# Mutating a minibinder against a Sel1 repeat-containing protein

The target is a Sel1 repeat-containing protein from Azospirillaceae, possibly one domain of it.

Target sequence: MRSKVRHWVRMAPAVVLAMGLAACGGAPQGDPLLTMACPAAGGTVTPSKAYDGLDARALEAKADHGDLAAARVLGERYRAGIDVAVDPVKALAWTRKAAVVEHTTTQFIMAPAVGKQPGYTVPVNQTSLSAGDPLALIELGVLYAQGQGVPRSDKIAAALTLCGRRGI

Starting binder: NEDKEKKLIKAFRKILRELKEDGDVDDDGAEMLESMLDGPDSEDGIKKVFMMFQRLVVGNDDLRIELMTSFAEVMASR

Backbone model:
Amino acid sequence: MRSKVRHWVRMAPAVVLAMGLAACGGAPQGDPLLTMACPAAGGTVTPSKAYDGLDARALEAKADHGDLAAARVLGERYRAGIDVAVDPVKALAWTRKAAVVEHTTTQFIMAPAVGKQPGYTVPVNQTSLSAGDPLALIELGVLYAQGQGVPRSDKIAAALTLCGRRGI
Amino acid sequence: NEDKEKKLIKAFRKILRELKEDGDVDDDGAEMLESMLDGPDSEDGIKKVFMMFQRLVVGNDDLRIELMTSFAEVMASR
Repeated sequence: MRSKVRHWVRMAPAVVLAMGLAACGGAPQGDPLLTMACPAAGGTVTPSKAYDGLDARALEAKADHGDLAAARVLGERYRAGIDVAVDPVKALAWTRKAAVVEHTTTQFIMAPAVGKQPGYTVPVNQTSLSAGDPLALIELGVLYAQGQGVPRSDKIAAALTLCGRRGI
Repeated sequence: NEDKEKKLIKAFRKILRELKEDGDVDDDGAEMLESMLDGPDSEDGIKKVFMMFQRLVVGNDDLRIELMTSFAEVMASR
């Protein structure tokens, strides 16, 4: 078992440089994955083997309590058919849950007075995305590159993969 | 497309060398995989080889990251 990370670290500088091009300017507006905030420094990456011996139900319980690496491993289990039947729909769902953290805030927007109608306030939910587990980001990027359960997008695949590599 | 396929095959060969060095494949498995790497010229053939390598690197996080990153990087270069 190779536990050294030197070979993927040698690839990281090229990936980081390429991300600057994808993020910097030509990206179409609209898809929040293209504008997702990536952390400047990655955290500790929990290896998948740390979850050996846990079944799918135990992994789900950990994921529900905020363990993003457990969600990643659960997605990997459904993709490979480990201790569960292969299920590409669940694999995508758990991988996305591990890779992308949604933040919803409520903002109040003032509608101005028009003629005799007074102004009023309207609550508007705004959702933003931030990066979760770095390995899950790379795995989700692969799914977008292949169009597996999502419409294929090389731009989203590049953004996710580069974001994930930054966190490792 | 052909340039991306060649780059991906090169990445597969690198990962196969590492699998052999780690003892994760035996000589018969390595010979089979090398013959599969010589054959595919199509996107479907490349996808089949990729799926095979995904199974081989399960449980080896370093190789799995290398495989996934190489695939995504090649596909993202479109």

Every structure and binding effect here is predicted by computation, and none is measured.

## Round 1: glutamate 18 to arginine, aspartate 22 to isoleucine

Neither acid, both in the binder's first helix, touches the target steadily. Does replacing them matter?

Prediction: The effect is neutral, and the starting design remains the current lead. The pose shifts, but neither replacement finds a lasting partner.

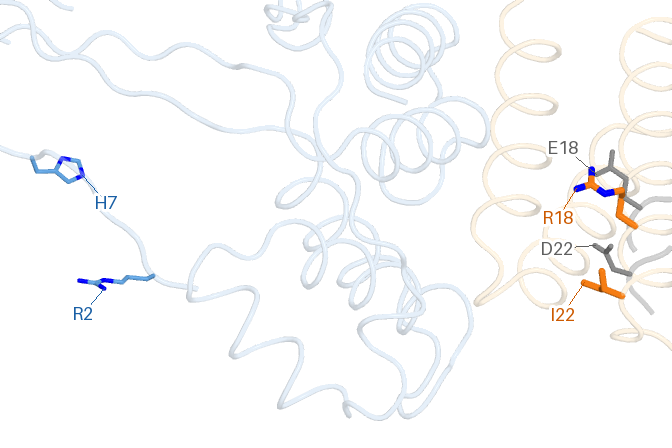
Glutamate 18 to arginine and aspartate 22 to isoleucine near target Arg2 and His7, with old side chains gray, new ones orange and target residues blue. Here and below, any dashes link polar atoms that lie close in one sampled model; the text follows the consensus of the predictions, so the two can differ.

## Round 2: leucine 63 to glutamine, arginine 78 to glutamine

Binder Leu63, in helix 4, has no steady target contact. The terminal Arg78 pairs with target Asp154 but lies near the like-charged Arg152. What do two glutamines do?

Prediction: Little changes, and neither is kept. Losing an attraction and a repulsion together might cancel out, but the pose is too uncertain to tell.

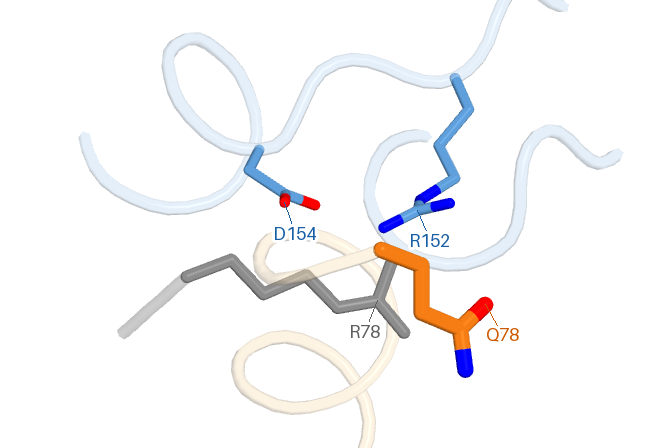
Arginine 78 to glutamine, overlaid on the earlier pose, beside target Arg152 and Asp154.

## Round 3: leucine 63 to aspartate, methionine 68 to leucine

Binder Met68, also in helix 4, rests against target Ile138, while Leu63 has no partner. How does this pair of mutations fare?

Prediction: The effect is negative. No reliable pose emerges, so contacts cannot show which mutation is responsible.

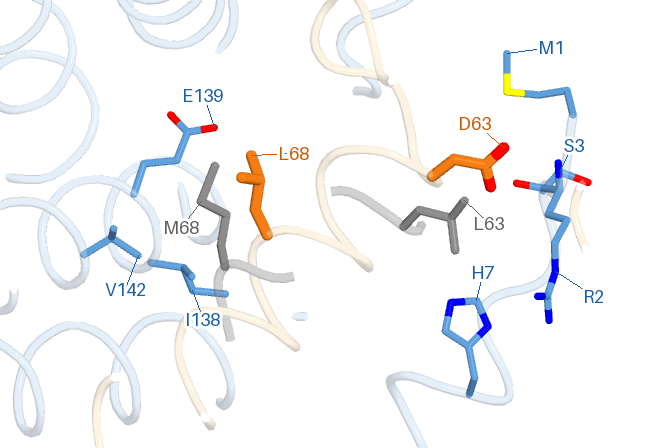
Methionine 68 to leucine and leucine 63 to aspartate, overlaid on the earlier pose, with target His7, Ile138 and Val142.

## Round 4: alanine 76 to threonine

At the end of helix 4, binder Ala76 touches target Ala158. Is there room for more?

Prediction: A positive effect makes this the current lead. In a shifted pose, Thr76 meets target Asp154, Ala157 and Ala158. Its small branched side chain probably fills space beside the alanines while suiting the polar aspartate.

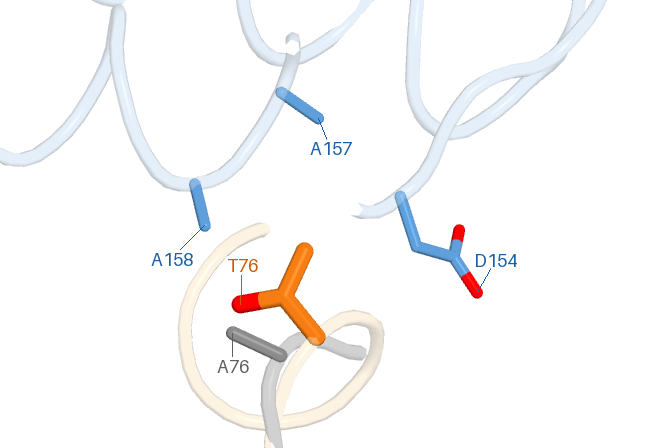
Alanine 76 to threonine beside target Asp154, Ala157 and Ala158, with the old binder overlaid on the new pose.

## Round 5: glutamate 43 to phenylalanine

Binder Glu43, in helix 3, forms a salt bridge with target Arg152. Can an aromatic ring stand in?

Prediction: The change has a negative effect. Phe43 finds no steady contact and the pose moves, suggesting that a charge pair is lost with nothing in return.

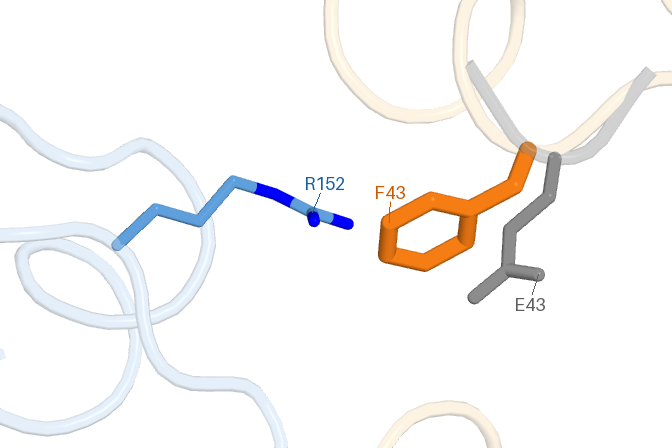
Glutamate 43 to phenylalanine near target Arg152, with the old binder overlaid on the new pose.

## Round 6: arginine 55 to phenylalanine, phenylalanine 71 to methionine

Binder Arg55, in helix 3, lies against target Trp8 and Ala80. Phe71, in helix 4, covers target Val142 and Gln146. What follows from replacing both?

Prediction: Together they have a negative effect. Both original contacts may be useful, but without a trustworthy pose the cause stays open.

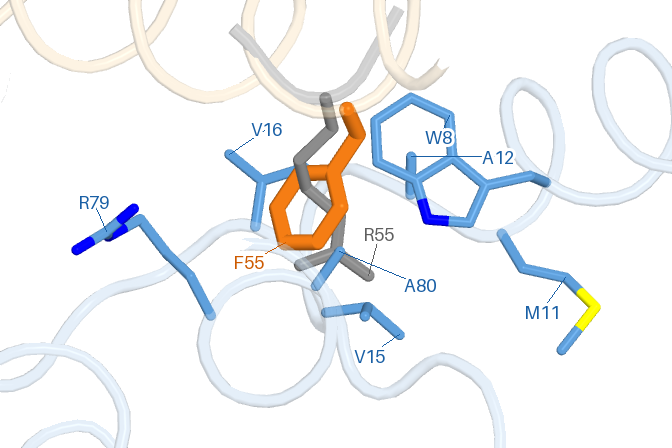
Arginine 55 to phenylalanine near target Trp8, Arg79 and Ala80.

## Round 7: phenylalanine 50 to methionine, methionine 68 to asparagine

Binder Phe50, in helix 3, touches target Val142 and Gln146. Met68 now spans target Ile138, Glu139 and Val142. How do smaller side chains perform?

Prediction: The effect is strongly positive, and both join the current lead. Each touches only Val142, while the pose shifts and binder Met75 reaches target Ala145. Less bulk may let the helices settle better, though neither mutation can be credited alone.

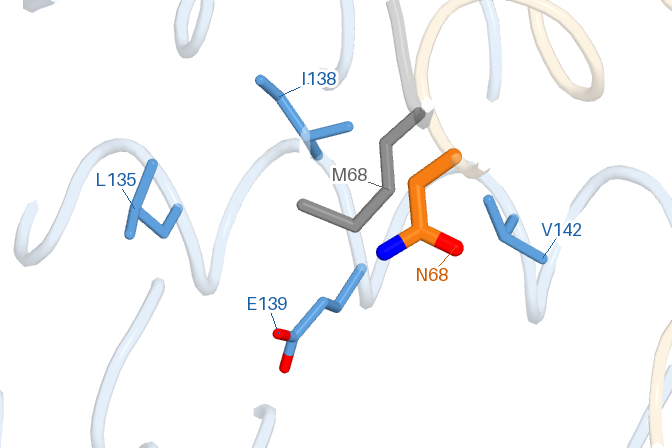
Methionine 68 to asparagine among target Leu135, Ile138, Glu139 and Val142.

## Round 8: glutamine 54 to tyrosine

Binder Gln54, in helix 3, only grazes target Arg79 and Val142. What would tyrosine do here?

Prediction: Its effect is positive, and it is carried forward. Tyr54 lies against target Arg79, Ala80 and Glu139 and hydrogen-bonds to that glutamate. A broad ring with a polar tip seems well matched to this partly charged surface. As the pose adjusts, binder Val58 also reaches Ala80.

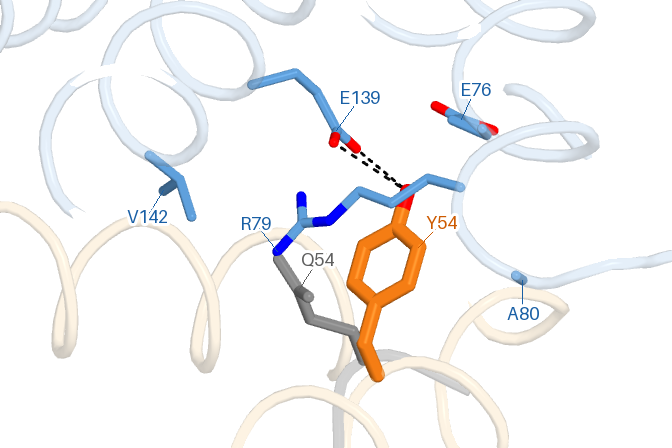
Glutamine 54 to tyrosine beside target Arg79, Ala80 and Glu139.

## Round 9: glutamate 43 to leucine, arginine 55 to leucine

Binder Glu43 still pairs with target Arg152, and Arg55 touches target Ala80. Can leucines replace these charges?

Prediction: A strongly negative effect results, with no dependable pose. This fits the earlier setbacks involving these positions, without separating their contributions.

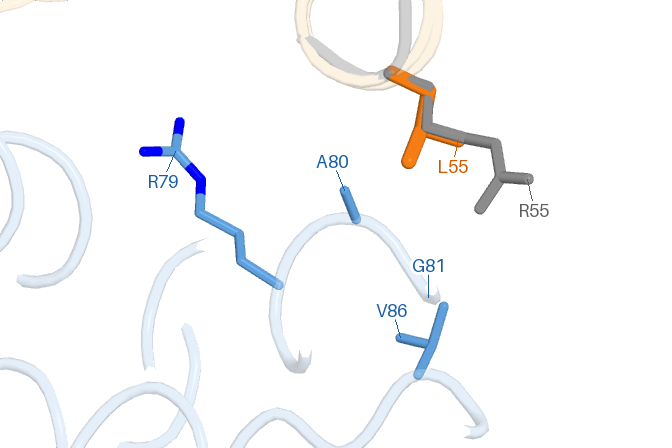
Arginine 55 to leucine, overlaid on the earlier pose, near target Arg79, Ala80 and Val86.

## Round 10: methionine 50 to serine

Binder Met50 now leans on target Gln146. What happens if it shrinks further?

Prediction: The effect is large and negative. Ser50 loses steady contact, and in the altered pose binder Glu43 and Lys47 lose their target partners. Serine is probably too short to support this edge of the interface.

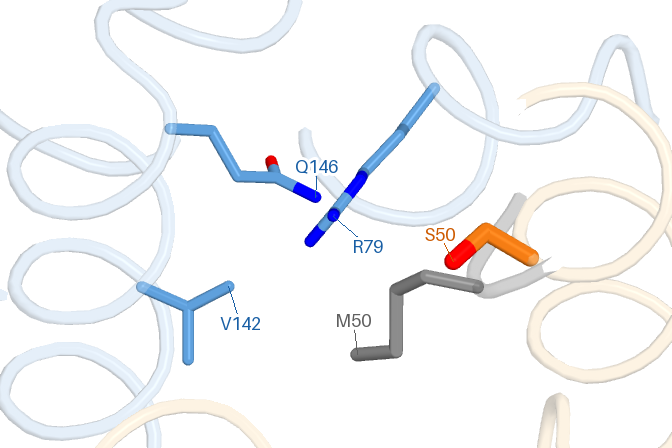
Methionine 50 to serine near target Arg79, Val142 and Gln146.

## Round 11: valine 58 to asparagine

Binder Val58, in helix 3, sits against target Ala80 and Ile82. How does an amide fare there?

Prediction: It has a negative effect. Asn58 keeps only Ile82, and binder Tyr54 loses its hydrogen bond to target Glu139. Valine's compact, nonpolar shape may seat this helix better.

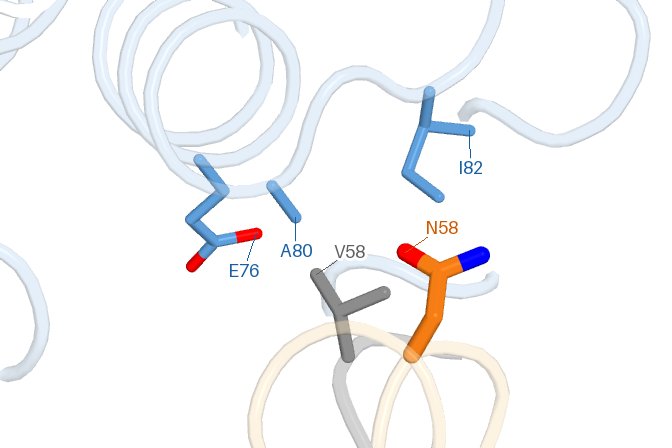
Valine 58 to asparagine near target Glu76, Ala80 and Ile82.

## Round 12: valine 58 to leucine

What if the same binder valine, against target Ala80 and Ile82, becomes a longer hydrocarbon?

Prediction: Here too the effect is negative. Leu58 retains only Ile82, the pose shifts, and binder Tyr54 and Asn68 both lose hydrogen bonds to target Glu139. In this lead, shape appears to matter beyond hydrophobicity.

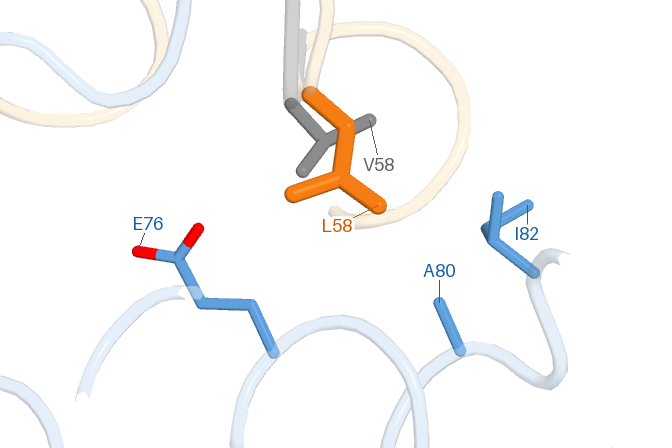
Valine 58 to leucine near target Ala80 and Ile82, with the old binder overlaid on the new pose.

## Round 13: tyrosine 54 to leucine, arginine 55 to histidine

Binder Tyr54 contacts target Arg79, Ala80 and Glu139, and Arg55 shares Ala80. Are they replaceable?

Prediction: The combined effect is sharply negative. Leu54 keeps only Arg79, His55 moves to target Ile82, and binder Asn68 loses its bond to Glu139. Giving up both Ala80 and Glu139 plausibly explains the drop, though either mutation could dominate.

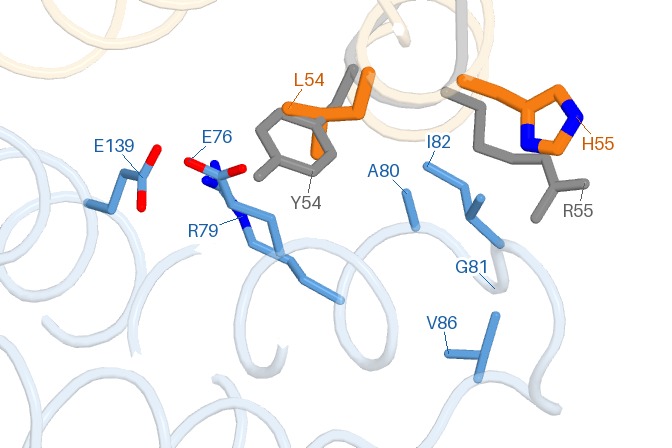
Tyrosine 54 to leucine and arginine 55 to histidine near target Arg79, Ala80, Ile82 and Glu139.

## Round 14: threonine 69 to valine, alanine 72 to valine

In helix 4, binder Thr69 brushes target Ile138 and Arg165, and Ala72 touches target Thr161. What do two valines bring?

Prediction: The effect is positive, and the pair enters the current lead. Val69 settles against Ile138 and Arg165, while Val72 reaches target Val142, Ala157 and Thr161. Fuller nonpolar packing apparently outweighs the contacts that binder Glu43 and Lys47 lose as the pose shifts.

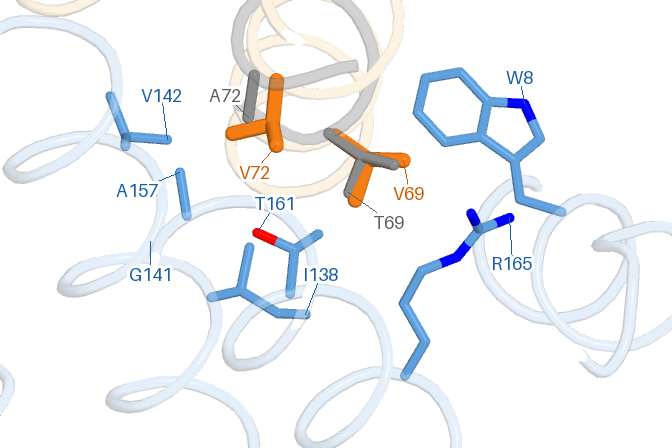
Threonine 69 to valine and alanine 72 to valine near target Ile138, Val142, Thr161 and Arg165, with the old binder overlaid on the new pose.

## Round 15: aspartate 61 to proline

At the start of helix 4, binder Asp61 touches target Pro47 and Ser48 and hydrogen-bonds to the backbone of Ser48 and Lys49. Does proline suit this spot?

Prediction: The mutation's effect is negative. Pro61 makes no lasting contact. Proline often fits the start of a helix, but its side chain cannot accept those hydrogen bonds, which is the likely cost.

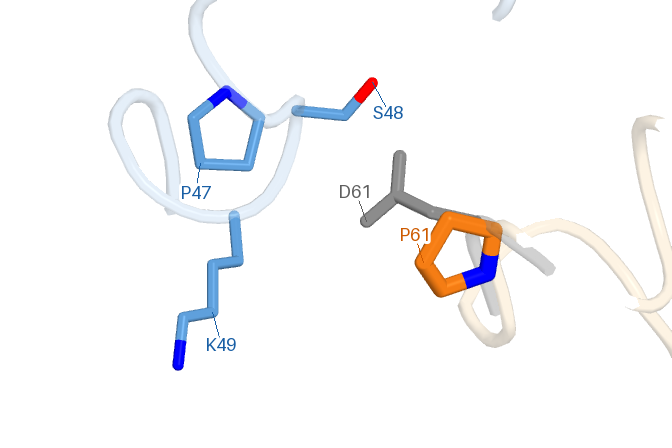
Aspartate 61 to proline beside target Pro47, Ser48 and Lys49.

## Round 16: methionine 51 to asparagine

Binder Met51, in helix 3, skims target Arg79 and Ala80. Does its identity count?

Prediction: The effect is negligible, and methionine stays. Asn51 merely brushes target Gln146, so the position seems peripheral. The salt bridge between binder Glu43 and target Arg152 returns without a net benefit.

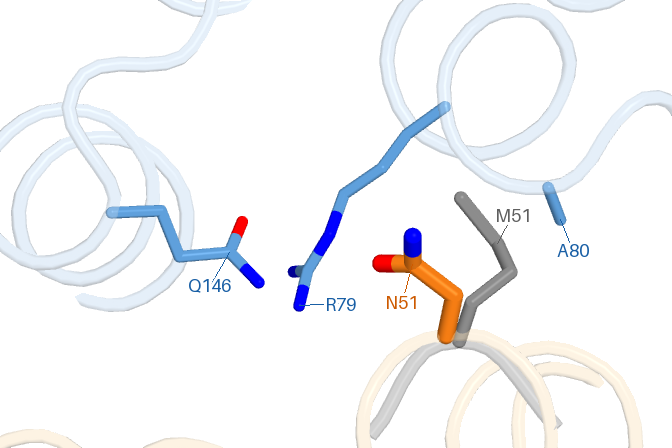
Methionine 51 to asparagine near target Arg79, Ala80 and Gln146.

## Round 17: valine 58 to leucine

In the current lead, binder Val58 touches only target Ala80. What does leucine do in this setting?

Prediction: This time the effect is neutral, and valine is retained. Leu58 reaches target Glu76, and no loss of bonds to Glu139 appears. The cost of a mutation seems to depend on the surrounding pose.

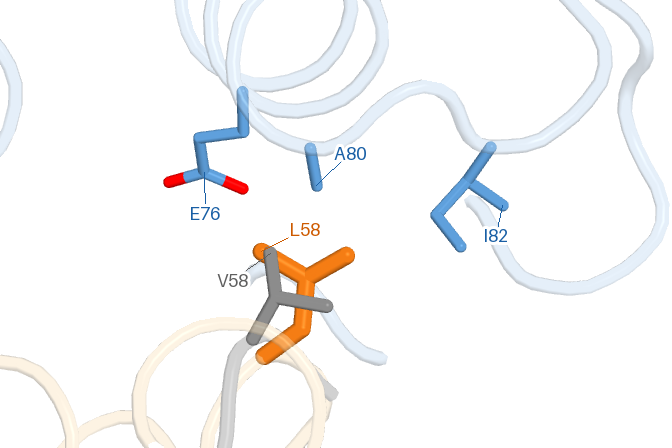
Valine 58 to leucine near target Glu76, Ala80 and Ile82.

## Round 18: asparagine 1 to serine

Asn1, at the binder's tip, has no steady target partner. Will serine make a difference?

Prediction: There is essentially no effect, presumably because Ser1 is also away from the interface. It is not kept.

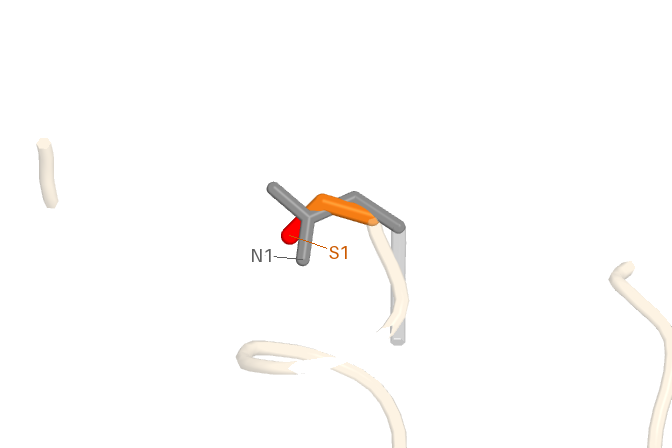
Asparagine 1 to serine, with no target residue close enough to draw.

## What does this target want from a binder?

The best design is the lead from round 14, carrying Met50, Tyr54, Asn68, Val69, Val72 and Thr76. It is predicted to be far better than the start, with a confidently modelled interface.

Final binder: NEDKEKKLIKAFRKILRELKEDGDVDDDGAEMLESMLDGPDSEDGIKKVMMMFYRLVVGNDDLRIELNVSFVEVMTSR

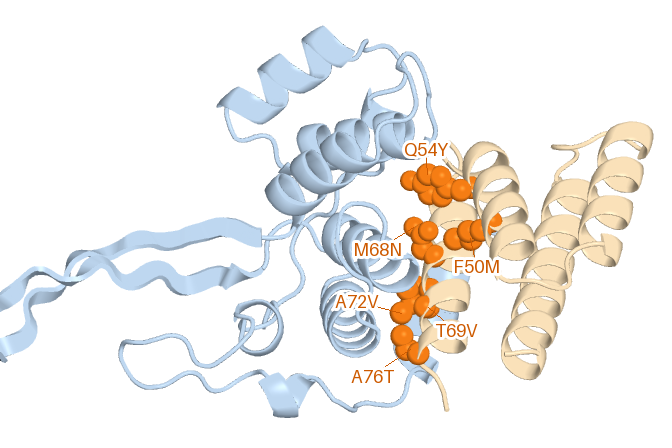
The final complex, with the target pale blue, the binder pale orange and mutated side chains as orange spheres.

Along binder helix 4, the predictions favor compact branched side chains: valines at 69 and 72 against target Ile138, Val142 and Thr161, and threonine at 76 beside Asp154 and Ala158. Binder Ile65 and Phe71 extend this packing to target Leu135 and Ala145.

Charged and polar target sites favor hydrogen-bonding partners. Binder Tyr54 and Asn68 both bond to Glu139, and Asp61 holds the backbone at Ser48 and Lys49. Binder Arg64 pairs with target Glu76 and Glu139, and Glu73 with Arg165, though neither position is tested by mutation.

On helix 3, the predictions favor covering target Ala80 with Tyr54, Arg55 and Val58, although the arginine is never changed alone. They argue against serine at 50, asparagine at 58, proline at 61 and, in the leads tested, hydrophobic replacements for Glu43. Leucine at 58 is at best neutral, and the changes tried at 1, 18, 22 and 51 offer no predicted gain.